Mutating a minibinder against the bacterial isomerase HisA

The target is 1-(5-phosphoribosyl)-5-[(5-phosphoribosylamino)methylideneamino] imidazole-4-carboxamide isomerase, or HisA, a bacterial enzyme of histidine biosynthesis. The site spans several strands and the loops and helices around them, and it mixes hydrophobic side chains, charged groups and glycine-rich backbone.

Target sequence: MLVIPAIDLKDGVCVRLEQGLMDRDTVFNDNPASQALEWQNQGAELLHIVDLDGAFAGTPRNKAAIEAIVKAISIPAQLGGGIRDLATIESYLSLGLSRVIIGTAAQRNPQLVKEACAKFPGRIVVGIDAKAGMVAVQGWAEVTGITAVDLARKFEDCGVAAIIYTDISRDGMLQGPNIEATRSLAEAVAIPVIASGGVSTLKDIENLMTIERSGVTGVITGKAIYTGAIRLHEAIALTGKDNQE

Starting binder, 63 residues: GKLTPEEVKERATELLEMAASGEITSDEFFDALYALEDEADGNEDAEDFLFRIQSLFIYLNFI

The binder presents mainly its third helix to the site, with further contacts from helices 1 and 2. All structures and binding effects here are computed, not measured, and may be mistaken. Each design mutates the parent sequence, meaning the best one so far, and is compared with it.

Design 1. Q: Binder Y34, in helix 2, rests against target loop residues Q138 and G139. What does Y34Q do? A: Predicted binding is about the same, and the parent sequence stays. Glutamine keeps the G139 contact and gives up Q138, which suggests that the aromatic ring is dispensable.

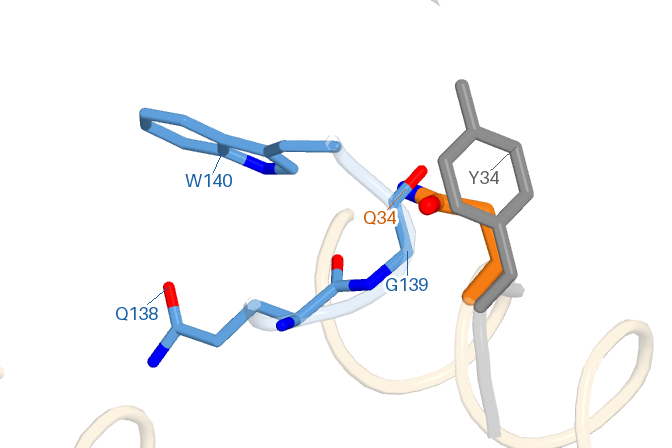
Y34Q with target Q138, G139 and W140, showing the old side chain in gray, the new one in orange and target residues in blue. In every panel, a dashed line is a polar contact in that particular model; the text goes by what most predictions agree on, which may be fewer bonds.

Design 2. Q: Binder E47, in helix 3, forms a salt bridge with target R108. What happens when E47V removes the charge? A: Little changes in predicted binding, so E47 remains. Valine lies against R108, and this nonpolar contact may make up for the salt bridge, or the bridge may be worth little.

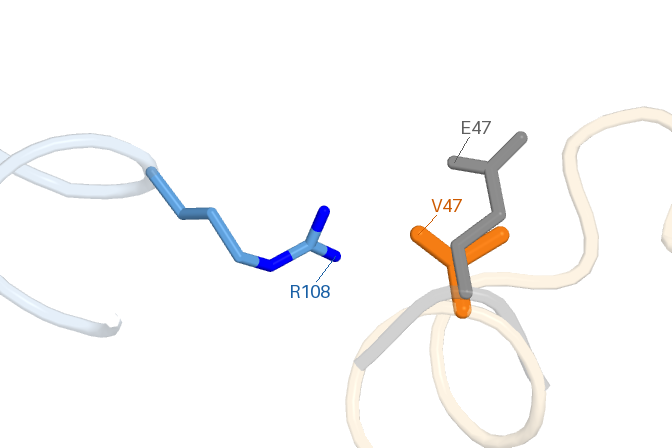
E47V beside target R108.

Design 3. Q: Binder I58, in helix 3, sits against target D129 and I168. How does the polar replacement I58N fare? A: It is predicted to impair binding severely and is dropped. The binder can no longer be placed reliably on the target, so there are no new contacts to read. Asparagine probably cannot replace the hydrophobic fit against I168, and its amide would be costly to bury.

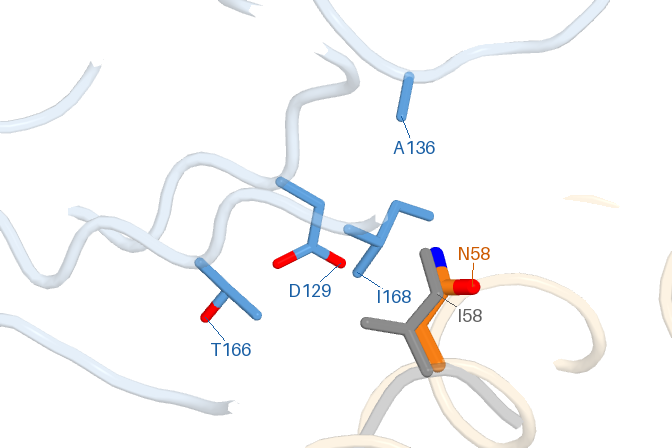
I58N among target D129, A136, T166 and I168.

Design 4. Q: Binder F51, in helix 3, touches target T104, R108, V137 and Q138. What follows from F51H? A: Binding is predicted to hold steady, and F51 stays. Histidine loses V137 and Q138 but still meets T104 and R108, and it hydrogen-bonds to the latter. That bond may compensate for the smaller ring.

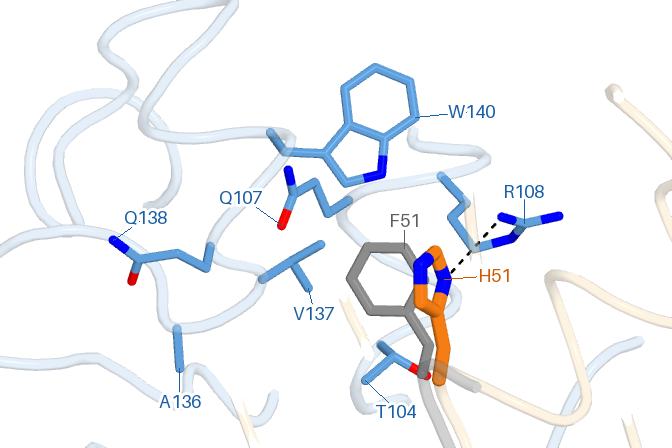
F51H with nearby target residues, including T104, R108, V137 and Q138.

Design 5. Q: Binder E37, in helix 2, only grazes target Q138. What comes of shortening it with E37A? A: The mutation is predicted to impair binding and is not kept. Alanine contacts target W140, while binder Y34 loses its contact with target G139. Helix 2 may sit less well along this loop, though the contacts give no firm explanation.

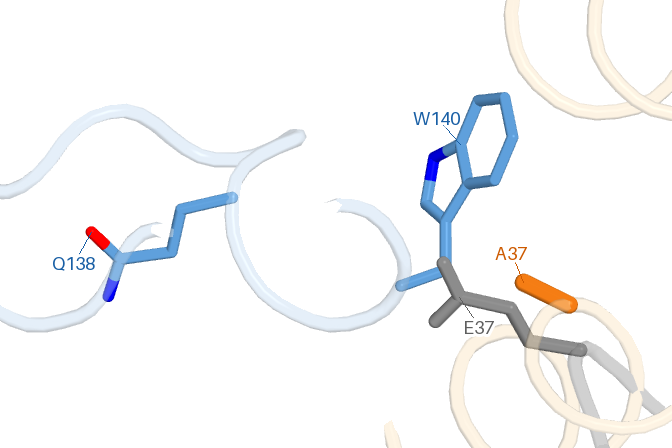
E37A near target Q138 and W140.

Design 6. Q: The binder's terminal residue, I63, lies against target T166 and S196 and forms a backbone hydrogen bond with target K223. How does I63Q compare? A: It is predicted to be neutral, leaving the parent sequence in place. Glutamine preserves the backbone bond and hydrogen-bonds to S196, apparently an even trade for isoleucine's packing.

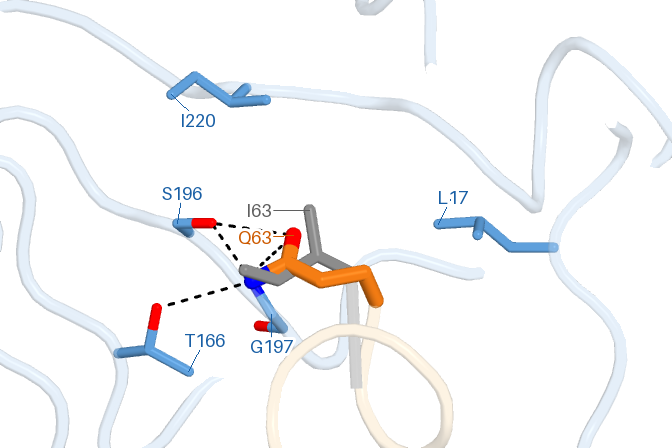
I63Q with target L17, T166, S196, G197 and I220.

Design 7. Q: I63V shortens that same side chain, next to target T166 and S196, by one carbon. What is the effect? A: It is predicted to improve binding, and I63V enters the parent sequence. Valine gives up those side-chain contacts, but its backbone now bonds to the backbones of both target G222 and K223. Binder A20 and L60 also gain contacts with target L21 and G20, respectively. A side chain shorter than isoleucine or glutamine may let the chain end settle closer to the target loop.

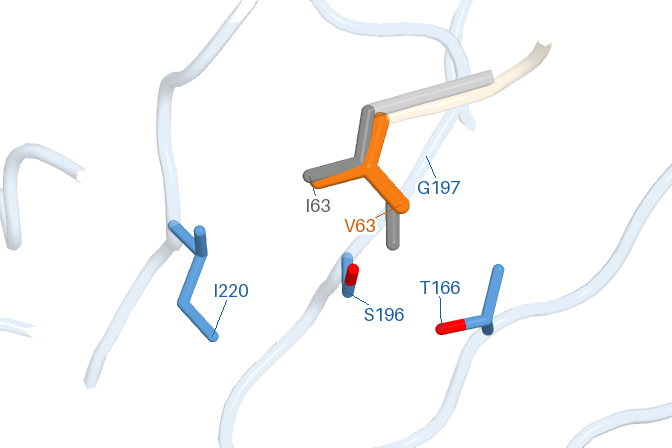
I63V with target T166, S196, G197 and I220.

Design 8. Q: Binder F30, in helix 2, leans on target I168. What happens when F30Y adds a hydroxyl? A: This is predicted to impair binding greatly, so F30 stays. Tyrosine contacts target W140 in place of I168, and several contacts elsewhere disappear, although binder D27 gains a salt bridge with target K131. The hydroxyl may fit poorly in this hydrophobic spot and push the ring away from I168.

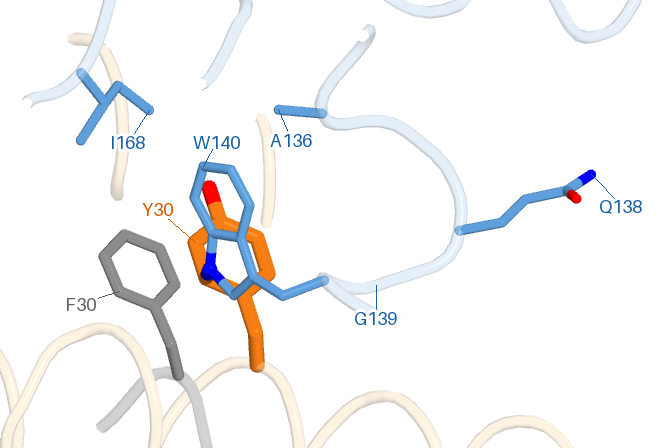
F30Y among target A136, Q138, G139, W140 and I168.

Design 9. Q: Binder A20, in helix 1, meets target loop residues Q19, G20 and L21. How does the bulkier A20L do? A: Binding is predicted to improve, and the parent sequence now carries A20L/I63V. Leucine touches target G20 and L21, binder L16 gains a contact with L21, and binder D27 pairs with target K131. The likely benefit is a fuller hydrophobic patch around target L21.

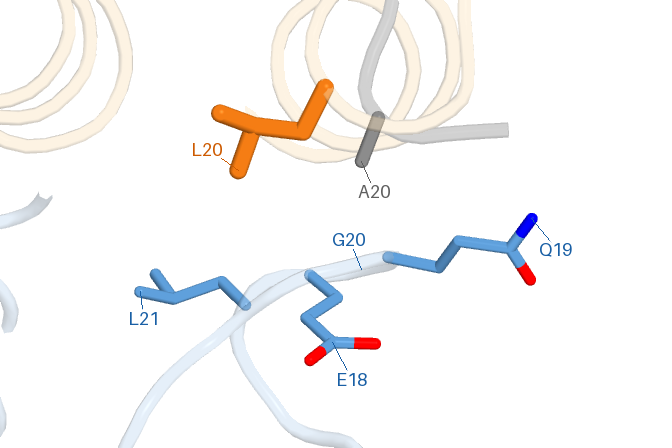
A20L beside target E18, Q19, G20 and L21.

Design 10. Q: Binder Y59, in helix 3, hydrogen-bonds to target D8 and lies against D8, V50 and L52. What does Y59H change? A: Predicted binding is much as before, and Y59 is retained. Histidine keeps the D8 bond and the V50 contact, while binder L56 picks up target L52. Either polar ring seems able to serve the aspartate.

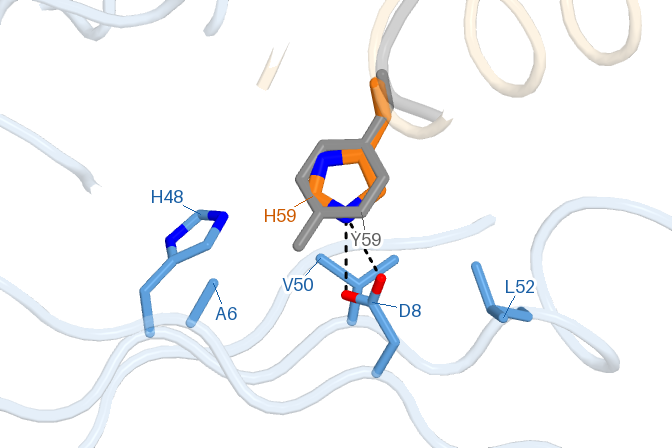
Y59H with target A6, D8, H48, V50 and L52.

Design 11. Q: Binder A46, in helix 3, has no lasting contact with the target. Does A46T make a difference? A: No clear difference is predicted, and alanine stays. Threonine does not engage the target either, which probably explains the result, although binder L20 loses its contact with target L21.

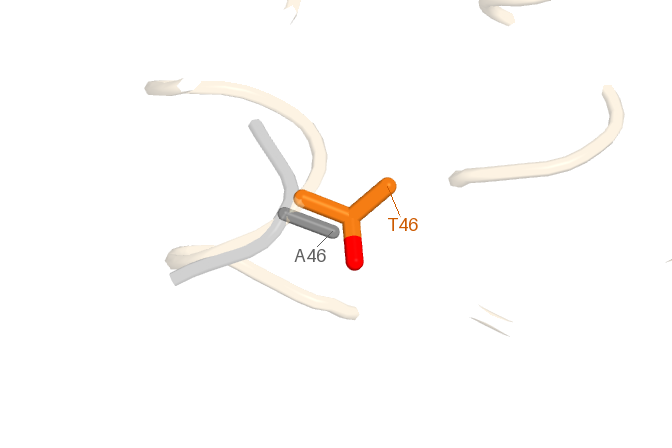
A46T, with no target residue near enough to draw.

Design 12. Q: Binder S26, in helix 2, makes no consistent target contact. What does the negative charge of S26D bring? A: Predicted binding stays level, so the mutation is left out. Aspartate finds no partner on the target and is presumably too distant to matter.

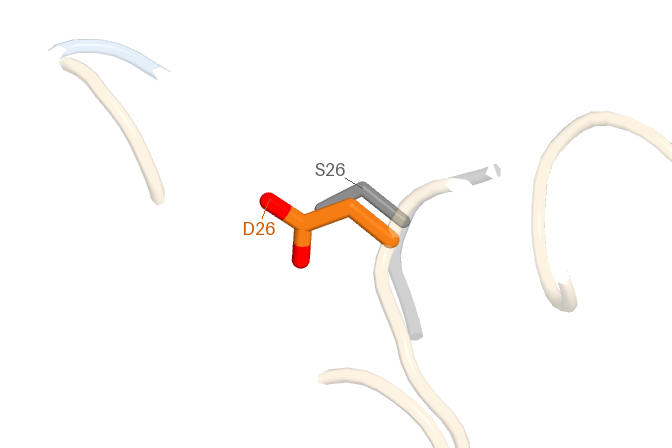
S26D, with no target residue in drawing range.

Design 13. Q: In the current parent sequence, binder S55 in helix 3 just brushes target T104 and D129. What if S55A removes its hydroxyl? A: Binding is expected to be about the same, and S55 remains. Alanine brushes the same residues. Serine hydrogen-bonds to D129 in the starting model, but its hydroxyl appears to add little in this one.

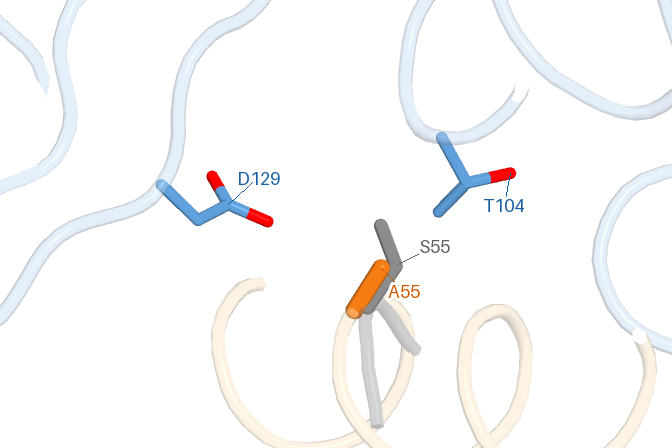
S55A near target T104 and D129.

Design 14. Q: With A20L/I63V present, binder E47 in helix 3 only skims target R108. How does E47V fare in this setting? A: It is again predicted to be neutral and is not adopted. Valine also makes only a glancing contact with R108. The agreement between the two backgrounds suggests that this position does not need a charge.

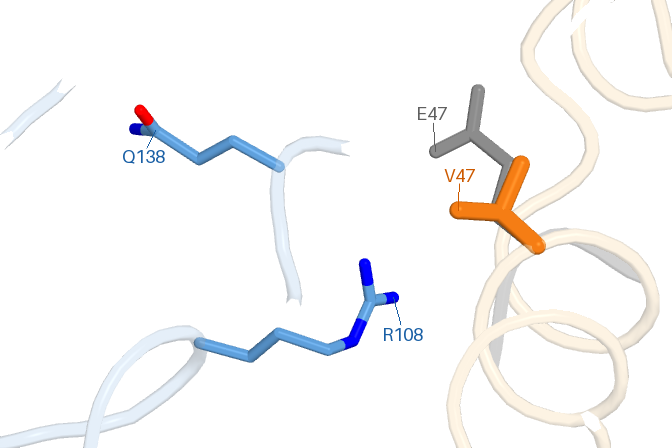
E47V with target R108 and Q138.

Design 15. Q: Binder F62, at the end of helix 3, contacts target I168 and bonds backbone to backbone with target G198. What is the result of F62L? A: The swap is predicted to impair binding sharply, and F62 stays. Leucine keeps both interactions and adds a contact with target T166, so the contacts alone do not explain the loss. The broad, flat ring may fill this space in a way that leucine cannot.

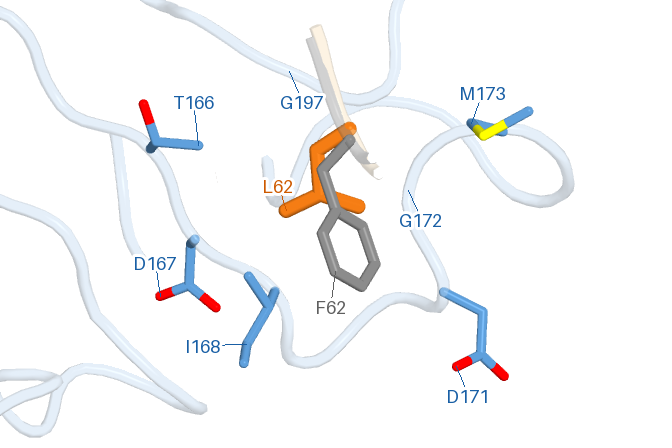
F62L with surrounding target residues, including T166, I168, M173 and G197.

Design 16. Q: Binder M18, in helix 1, has no stable partner on the target. What does the more polar M18Q do? A: It leaves predicted binding essentially unchanged and is not carried forward. Glutamine also lacks a target contact, so the position probably lies outside the interface.

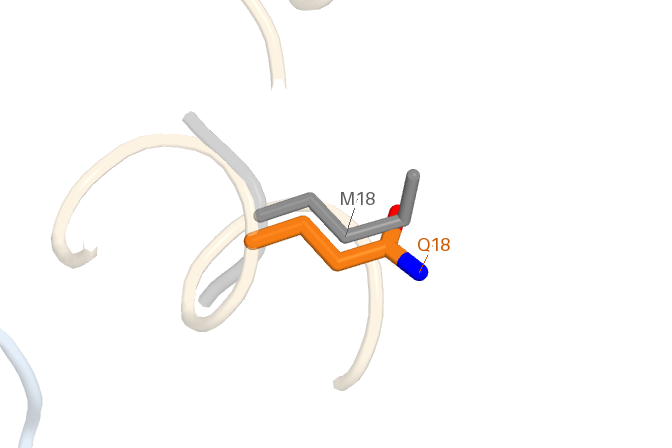
M18Q, with no target residue close enough to show.

Design 17. Q: Binder N43, in the loop before helix 3, makes no regular contact with the target. How does N43D compare? A: The two are predicted to bind about equally, and N43 stays. Aspartate is similar in shape and likewise unengaged, so its charge seems to have little to act on.

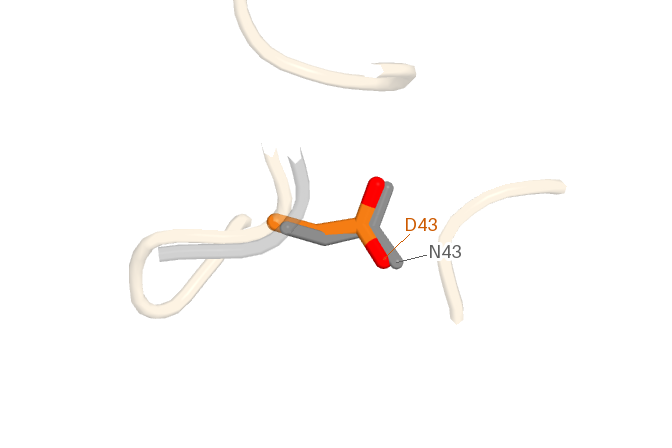
N43D, with no target residue near enough to appear.

Design 18. Q: Binder E37, in helix 2, now rests against target Q138. What happens with E37T? A: No real change in binding is predicted, and the parent sequence stands. Threonine maintains the Q138 contact, which alanine did not in design 5. That contact may matter more than the charge, although the two mutations are made in different parent sequences.

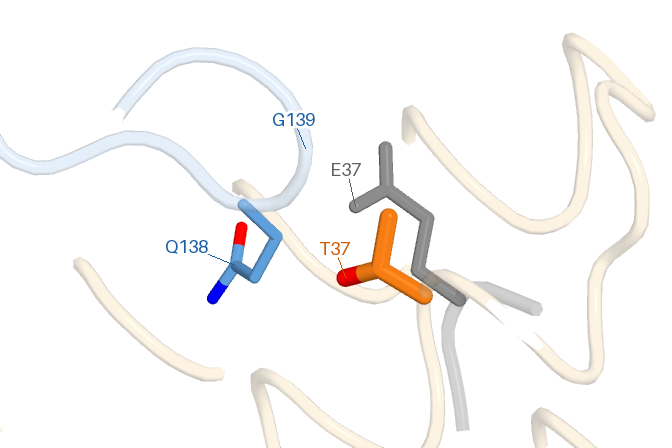
E37T beside target Q138 and G139.

The best design overall carries A20L/I63V. Together these mutations are predicted to improve binding greatly over the start, and the interface is modelled with confidence.

Final sequence: GKLTPEEVKERATELLEMALSGEITSDEFFDALYALEDEADGNEDAEDFLFRIQSLFIYLNFV

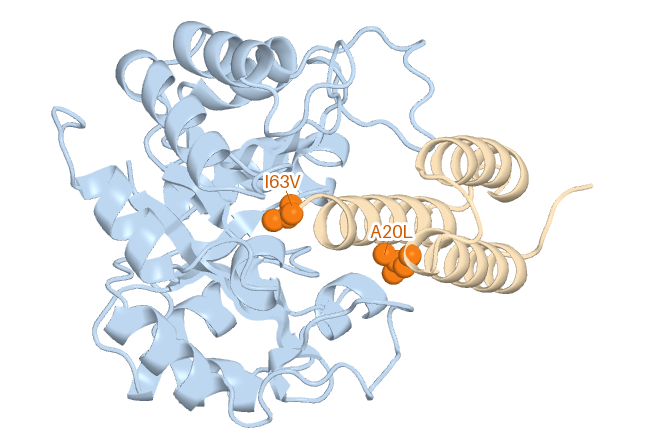
The whole final complex, with the target in pale blue, the binder in pale orange and the side chains changed by A20L/I63V as orange spheres.

The predictions favor a binder that surrounds target I168 with closely fitted hydrophobic side chains: F30, I58 and F62. The changes to avoid are an added hydroxyl at 30, a polar amide at 58 and leucine in place of the ring at 62. They also favor leucine over alanine at binder position 20, against target G20 and L21, and a compact valine at 63, where the binder's backbone bonds to target K223. At binder position 37, glutamate or threonine maintains contact with target Q138, while alanine is best avoided.

Elsewhere the predictions allow more freedom. Binder position 59 accepts tyrosine or histidine as a hydrogen-bond partner for target D8, and position 51 accepts phenylalanine or histidine beside target T104 and R108. The binder's ring at 34, charge at 47 and hydroxyl at 55 each appear optional, and the mutations tried away from the interface bring no predicted gain. In the final model, binder T13, F49, I53 and L56 gather around target F56, and binder D48 forms salt bridges with target R84 and R108, but no design tests what those positions require.